An arginine reaches out from the start of a helix in acylphosphatase from Pseudomonadota, our target. Beyond it, the same helix displays two small alanines, flanked by a tyrosine, a leucine and more arginines. This was the surface that a 65-residue minibinder faced.

Here is the target: MAGLEPVCRRCIVTGRVQGVSFRAYTRAEALRLGLRGHARNLPDGSVEVLACGEAQAVEALCRWLWQGSPASRVEAVRMEDGAGVVAPPGFSIG

And here is the starting binder: SPEEELFAALFRALTNEQMREAFRLMGEAVEEGLREGRGRGRPLSDDEKDATITRAFDRFVRSLA

A model of the two together, with the target as the first chain:
């Protein structure tokens, strides 16, 4: 019954991903998929994406991150477990 | 809250065609933000652009209610 439990995944997205509206488009897709979490710019130029929800939806968002926003150019998506992470309601930008 | 639950349901109900329209409106909001930055003599910050785009997306989704 693995697909019945919510999961969390933390992704570090690198490339041309800041200054190209990546976070706003990620939020739109995450909300469409019913996910909680956030997309945050990190000081090193990457974007941290935390996504929590149904396992198939989390996987779908992680695949979508390789496309990103129209102006972005994603070079890598590094996936980590989000175990122990508490995701507040909604999907925020930071 | 009941408003958050309704809003979440509206997001999940978006069809592929509606999502394409939403992305078109978000693109228009980006273009408008760039014009505003030029009028100010300074480009909009990353946060300001994201806020503008987010408002456009949320406004579109609420209009489907």
């Amino acid at each position: 019954m693995a697909g019945l439990e919510p999961v969390c995944r933390r992704c570090i997205v690198t490339g041309r991903v800041q200054g190209v509206s990546f976070r706003a488009y990620t939020r739109a897709e995450a909300l469409r998929l019913g996910l909680r979490g956030h997309a945050r710019n990190l000081p090193d130029g990457s974007v941290e994406v935390l996504a929590c929800g149904e396992a198939q939806a989390v996987e779908a968002l992680c695949r979508w991150l390789w496309q990103g926003s129209p102006a972005s150019r994603v070079e890598a998506v590094r996936m980590e477990d989000g175990a122990g992470v508490v995701a507040p309601p909604g999907f925020s930008i930071g | 809250s009941p408003e958050e639950e309704l809003f979440a349901a509206l997001f999940r109900a978006l069809t592929n065609e509606q999502m394409r329209e939403a992305f078109r409106l978000m693109g228009e909001a980006v273009e408008e933000g760039l014009r505003e930055g030029r009028g100010r003599g300074r480009p909009l910050s990353d946060d300001e652009k994201d806020a503008t785009i987010t408002r456009a997306f949320d406004r579109f989704v609420r209009s489907l209610a």

The structures were computed, and so was every gain or loss in binding; nothing was measured.

At the outset, the binder's third helix offered aspartates to the target's Arg23 and Arg27, its second helix lay over Tyr25 and Ala28, and its first reached Leu31 and Gly34. Each trial changed the parent sequence, meaning the best binder so far, and only an improvement replaced it.

The first trial was M26Q, and its predicted effect on affinity was detrimental. In the binder's second helix, Met26 had rested against the target's Tyr25 and Ala28, whereas glutamine hardly reached either. A polar amide was probably a poor partner for a ring and a methyl group.

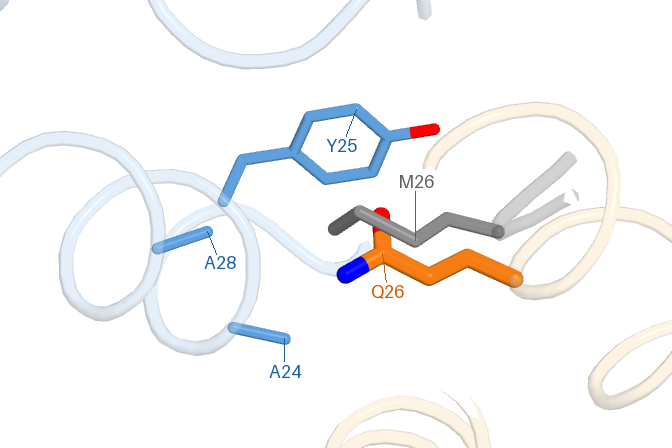
M26Q, with the old side chain in gray, the new one in orange, and the target's Ala24, Tyr25 and Ala28 in blue. Each close-up shows one of several predicted models, with close polar atoms joined by dashes; a bond that most other predictions lack is treated as absent in the text.

The variant carrying L14F and D46N had lower predicted affinity than the parent sequence. Phe14, in a binder loop, gained contact with the target's Arg32, but Asn46 gave up the aspartate's salt bridge to target Arg23 and its hydrogen bonds to Asn41 and the Gly19 backbone. The lost charge was a plausible cause, though the changes were not tested separately.

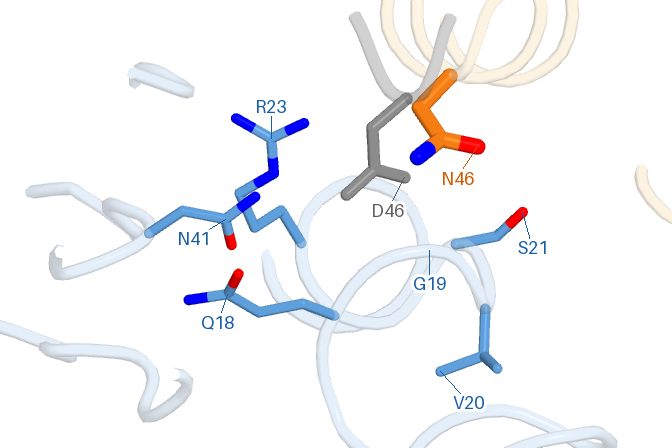
D46N among the target's Gln18, Gly19, Val20, Ser21, Arg23 and Asn41.

When G39R was applied, binding was predicted to strengthen, and this became the parent sequence. Position 39, in the binder's second helix, had no lasting contact with the target before or after, so the contacts did not explain the gain.

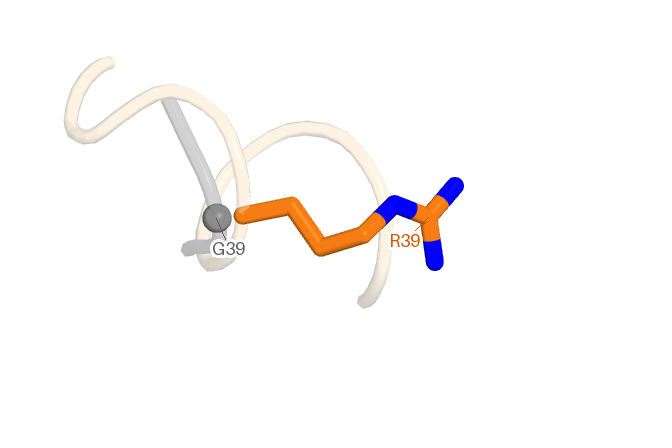
G39R, with no target residue near enough to draw.

With F57W, the binder was expected to bind far less readily. Both rings met the target's Ala28 from the third helix, but the binder's Met19 lost its own contact with that alanine. Perhaps the larger indole crowded a closely fitted spot.

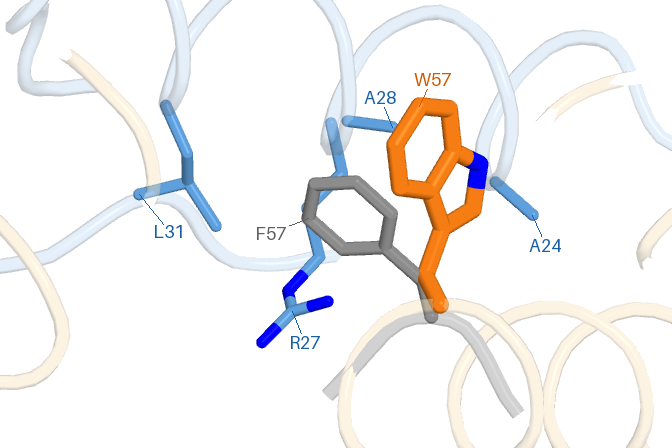
F57W beside the target's Ala24, Arg27, Ala28 and Leu31.

The computed effect of T54Y on affinity was strongly detrimental. The binder's Thr54 had sat against the target's Ala24 and Arg27; tyrosine kept Arg27 and reached Ile93, but left Ala24. A large ring may have prevented the third helix from seating as well.

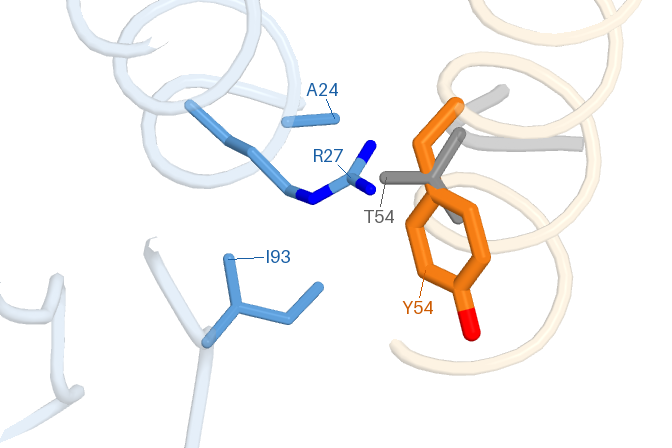
T54Y with the target's Ala24, Arg27 and Ile93.

The variant combining M19K and I53V had higher predicted affinity, and both changes were carried forward. Lys19 let go of the target's Ala28 and Arg32, while the smaller Val53 stayed on Ala24. Contacts shifted elsewhere too: the binder's Ser1 and Glu5 reached target Pro89, and its Phe23 left target Tyr25. This trial alone could not say which change helped.

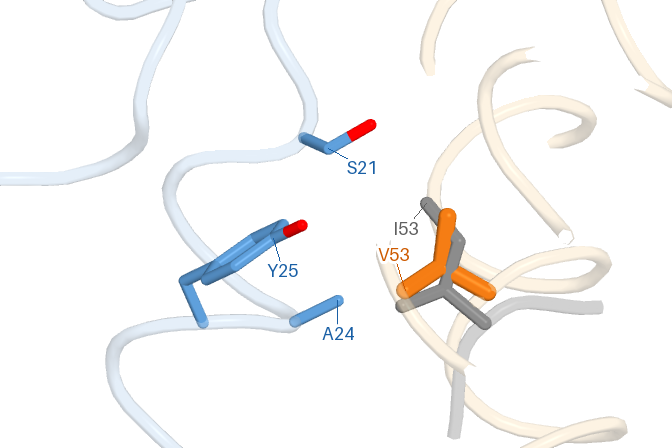
I53V near the target's Ser21, Ala24 and Tyr25.

When the reversal K19M was applied, modelled binding persisted about unchanged, so lysine stayed. Methionine recovered the target's Ala28 and Arg32, and the contacts with Pro89 disappeared. Since either residue served at binder position 19, valine was the likelier source of the preceding gain.

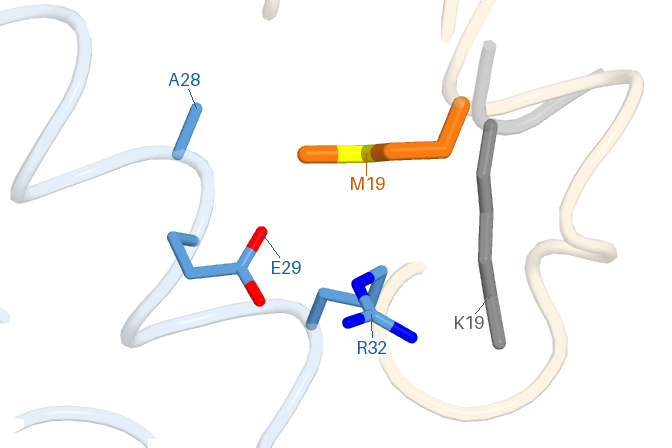
K19M with the target's Ala28, Glu29 and Arg32, the old binder superimposed on the new pose.

Given D58E, the binder was predicted to bind less readily. Both acids formed a salt bridge from the third helix to the target's Arg27, so the contacts offered no clear reason. The longer, more flexible glutamate may have been costlier to hold in place.

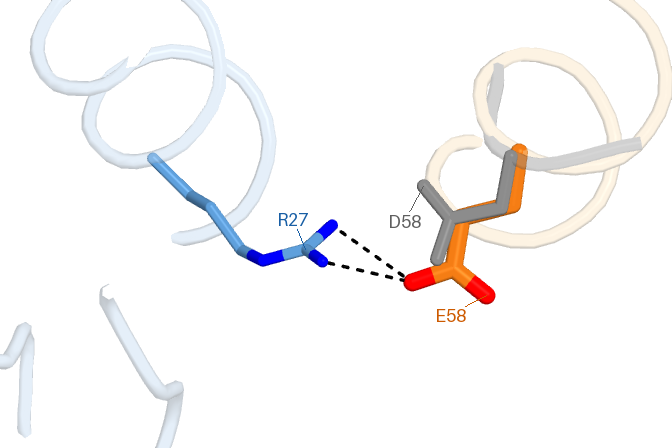
D58E and the target's Arg27.

Together, F11Q and D58E had a strongly detrimental effect on predicted affinity. Glu58 again paired with the target's Arg27, but Gln11, in the first helix, lost the phenylalanine's contacts with target Leu31 and Arg32. The drop exceeded that of D58E alone, suggesting that a polar amide suited this leucine-facing position poorly.

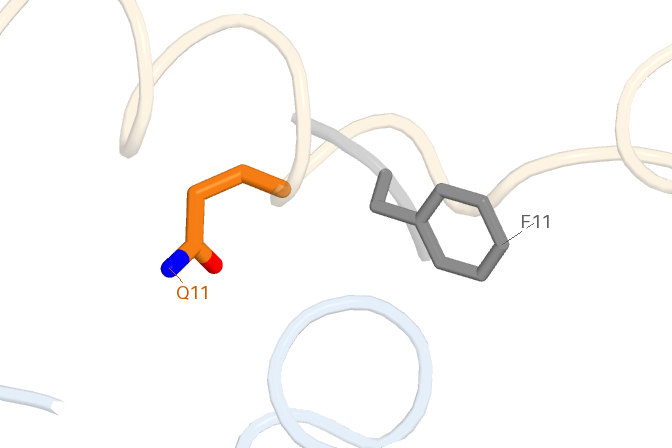
F11Q, the old binder superimposed on the new pose, with no target residue near enough to draw.

The variant with F7L and A51R was similar to the parent sequence in computed affinity and was not kept. Leu7 only grazed the target's Arg27 and Leu31, where phenylalanine had rested, and binder position 51 stayed clear of the target either way. Unless the changes offset each other, neither mattered much.

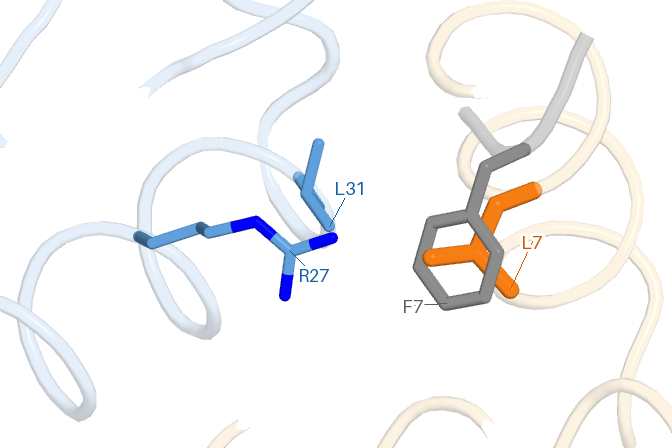
F7L next to the target's Arg27 and Leu31.

When E4T and D50N were applied, binding was expected to weaken sharply. The binder could no longer be placed reliably, leaving only the old contacts to go on. Its Glu4 had touched the target's Ser92, while Asp50 had lain against Ser21, formed a salt bridge with Arg23 and hydrogen-bonded to the Ala24 backbone. Neutralizing so connected an aspartate was the likelier cause, though it was not isolated.

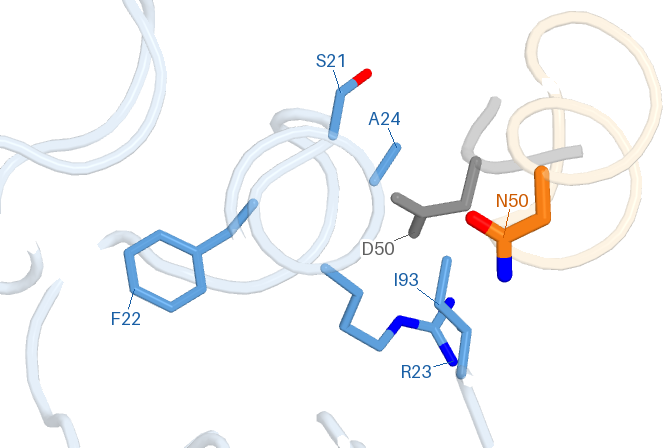
D50N, overlaid on the earlier design's pose, with the target's Ser21, Phe22, Arg23, Ala24 and Ile93.

Carrying F57I, the binder was modelled as binding far less readily. Isoleucine scarcely reached the target's Ala28, which phenylalanine had covered. Recall that tryptophan also fared badly here: the position apparently needed a particular size and shape as well as a hydrophobic side chain.

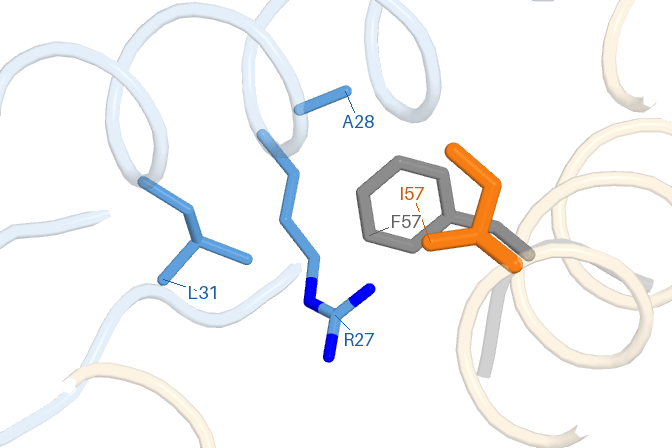
F57I beside the target's Arg27, Ala28 and Leu31.

For S1F, essentially no effect on affinity was predicted, and serine stayed. At the binder's tip, a backbone hydrogen bond to the target's Pro89 gave way to packing against Pro88 and Pro89. This may have been an even trade at the edge of the interface.

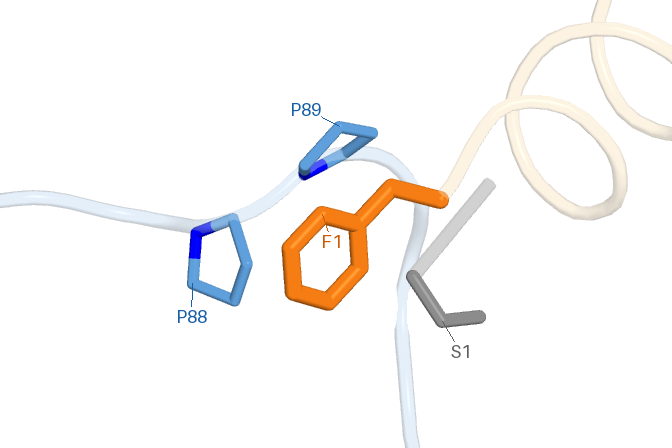
S1F with the target's Pro88 and Pro89.

The F11A variant had higher computed affinity and became the parent sequence. Alanine still touched the target's Leu31, though no longer Arg32. The binder's Arg12 regained target Gly34 and its Lys19 met Arg32, despite their like charges, while the Pro89 contacts vanished. A small nonpolar residue may have let the first helix settle differently while keeping the leucine contact that glutamine had lost.

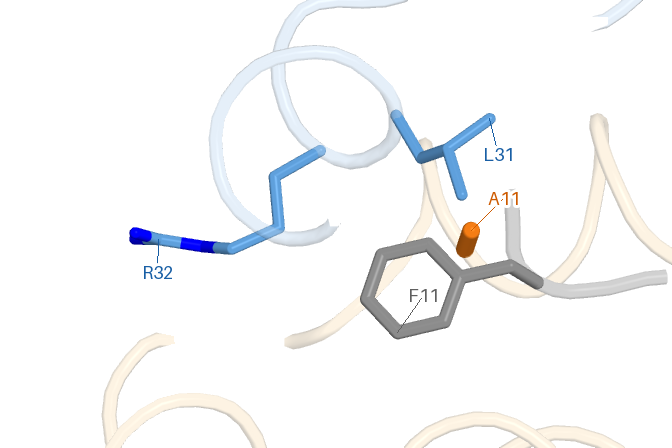
F11A near the target's Leu31 and Arg32.

When A11M and V53S were applied, predicted binding weakened greatly, and no dependable arrangement of the complex emerged. The binder's Ala11 had touched target Leu31, and its Val53 had covered Ala24 and Tyr25. Serine may have removed useful nonpolar cover, or methionine may have unsettled the first helix; the trial could not separate them.

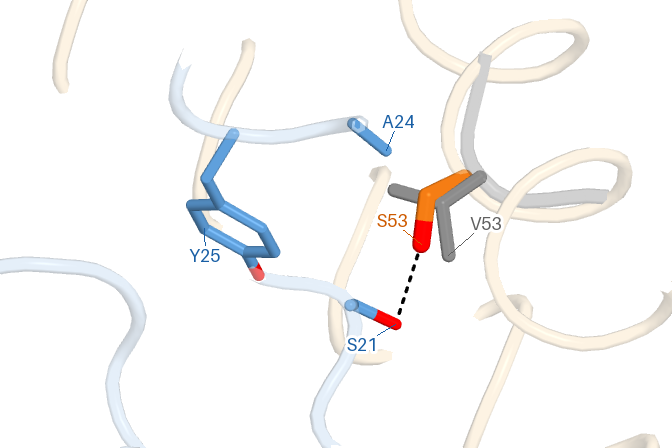
V53S with the target's Ser21, Ala24 and Tyr25.

With D50T and D58K, the binder was expected to bind much less readily, and its placement was again uncertain. The two aspartates had paired with the target's Arg23 and Arg27. Removing one charge and reversing the other plausibly spoiled that match, although neither change was tried alone.

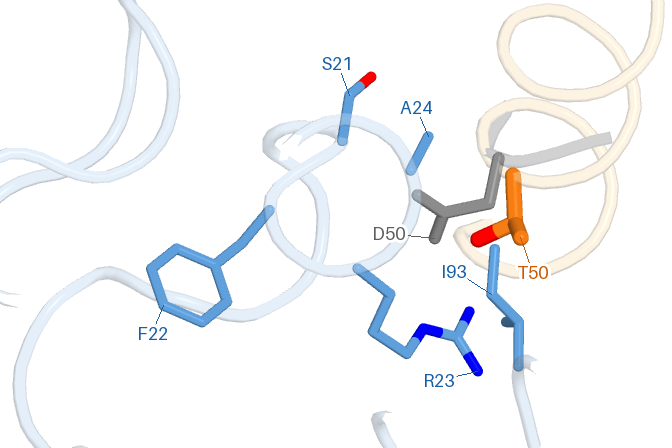
D50T, overlaid on the earlier design's pose, among the target's Ser21, Phe22, Arg23, Ala24 and Ile93.

The modelled effect of M26W on affinity was severely detrimental. Methionine had fitted against the target's Tyr25 and Ala28, whereas tryptophan yielded no trustworthy structure of the complex. Taken with the glutamine result, this suggested a space for something both nonpolar and slender.

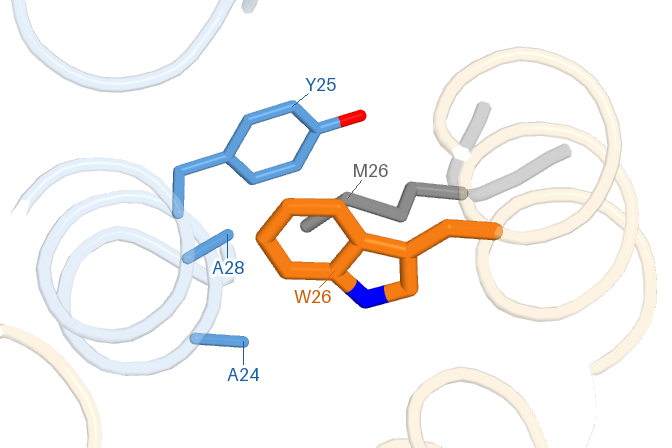
M26W, overlaid on the earlier design's pose, with the target's Ala24, Tyr25 and Ala28.

The R12I variant had lower predicted affinity than the parent sequence. The binder's long Arg12 had extended to the target's Gly34, while isoleucine merely brushed Arg32. The shorter, branched side chain probably lacked the reach.

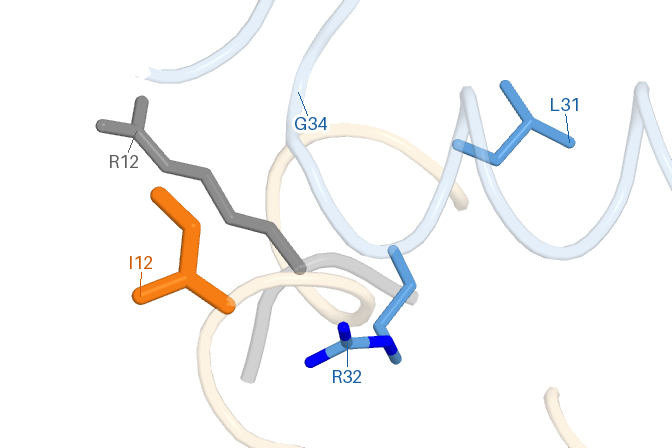
R12I near the target's Leu31, Arg32 and Gly34.

The best design overall therefore carried F11A, M19K, G39R and I53V. It was predicted to bind far better than the start, with a confidently modelled interface.

Here is its sequence: SPEEELFAALARALTNEQKREAFRLMGEAVEEGLREGRRRGRPLSDDEKDATVTRAFDRFVRSLA

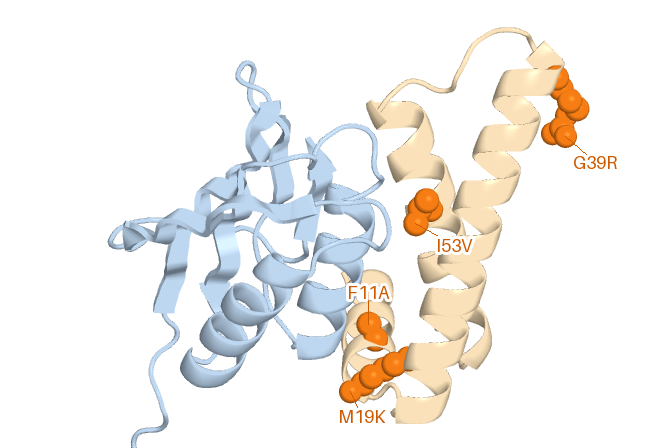
The whole final complex, with the target in pale blue, the binder in pale orange, and side chains that differ from the start as orange spheres.

So what did this target want from a binder? The predictions favored an acidic third helix, with aspartates at binder positions 46, 47 and 50 around the target's Arg23, and aspartate over glutamate at 58, opposite Arg27. Alongside, they favored closely sized side chains over the target's Ala24, Tyr25 and Ala28: the binder's slender Met26, compact Val53 and Thr54, and aromatic Phe57. On the first helix, they preferred a small Ala11 against target Leu31 and a long Arg12 reaching target Gly34. Binder positions 1, 7 and 19 appeared more forgiving. The predictions argued against weakening the acidic set, putting polar groups on the nonpolar contacts, trimming the ring at binder position 57, or forcing larger rings into 26, 54 or 57.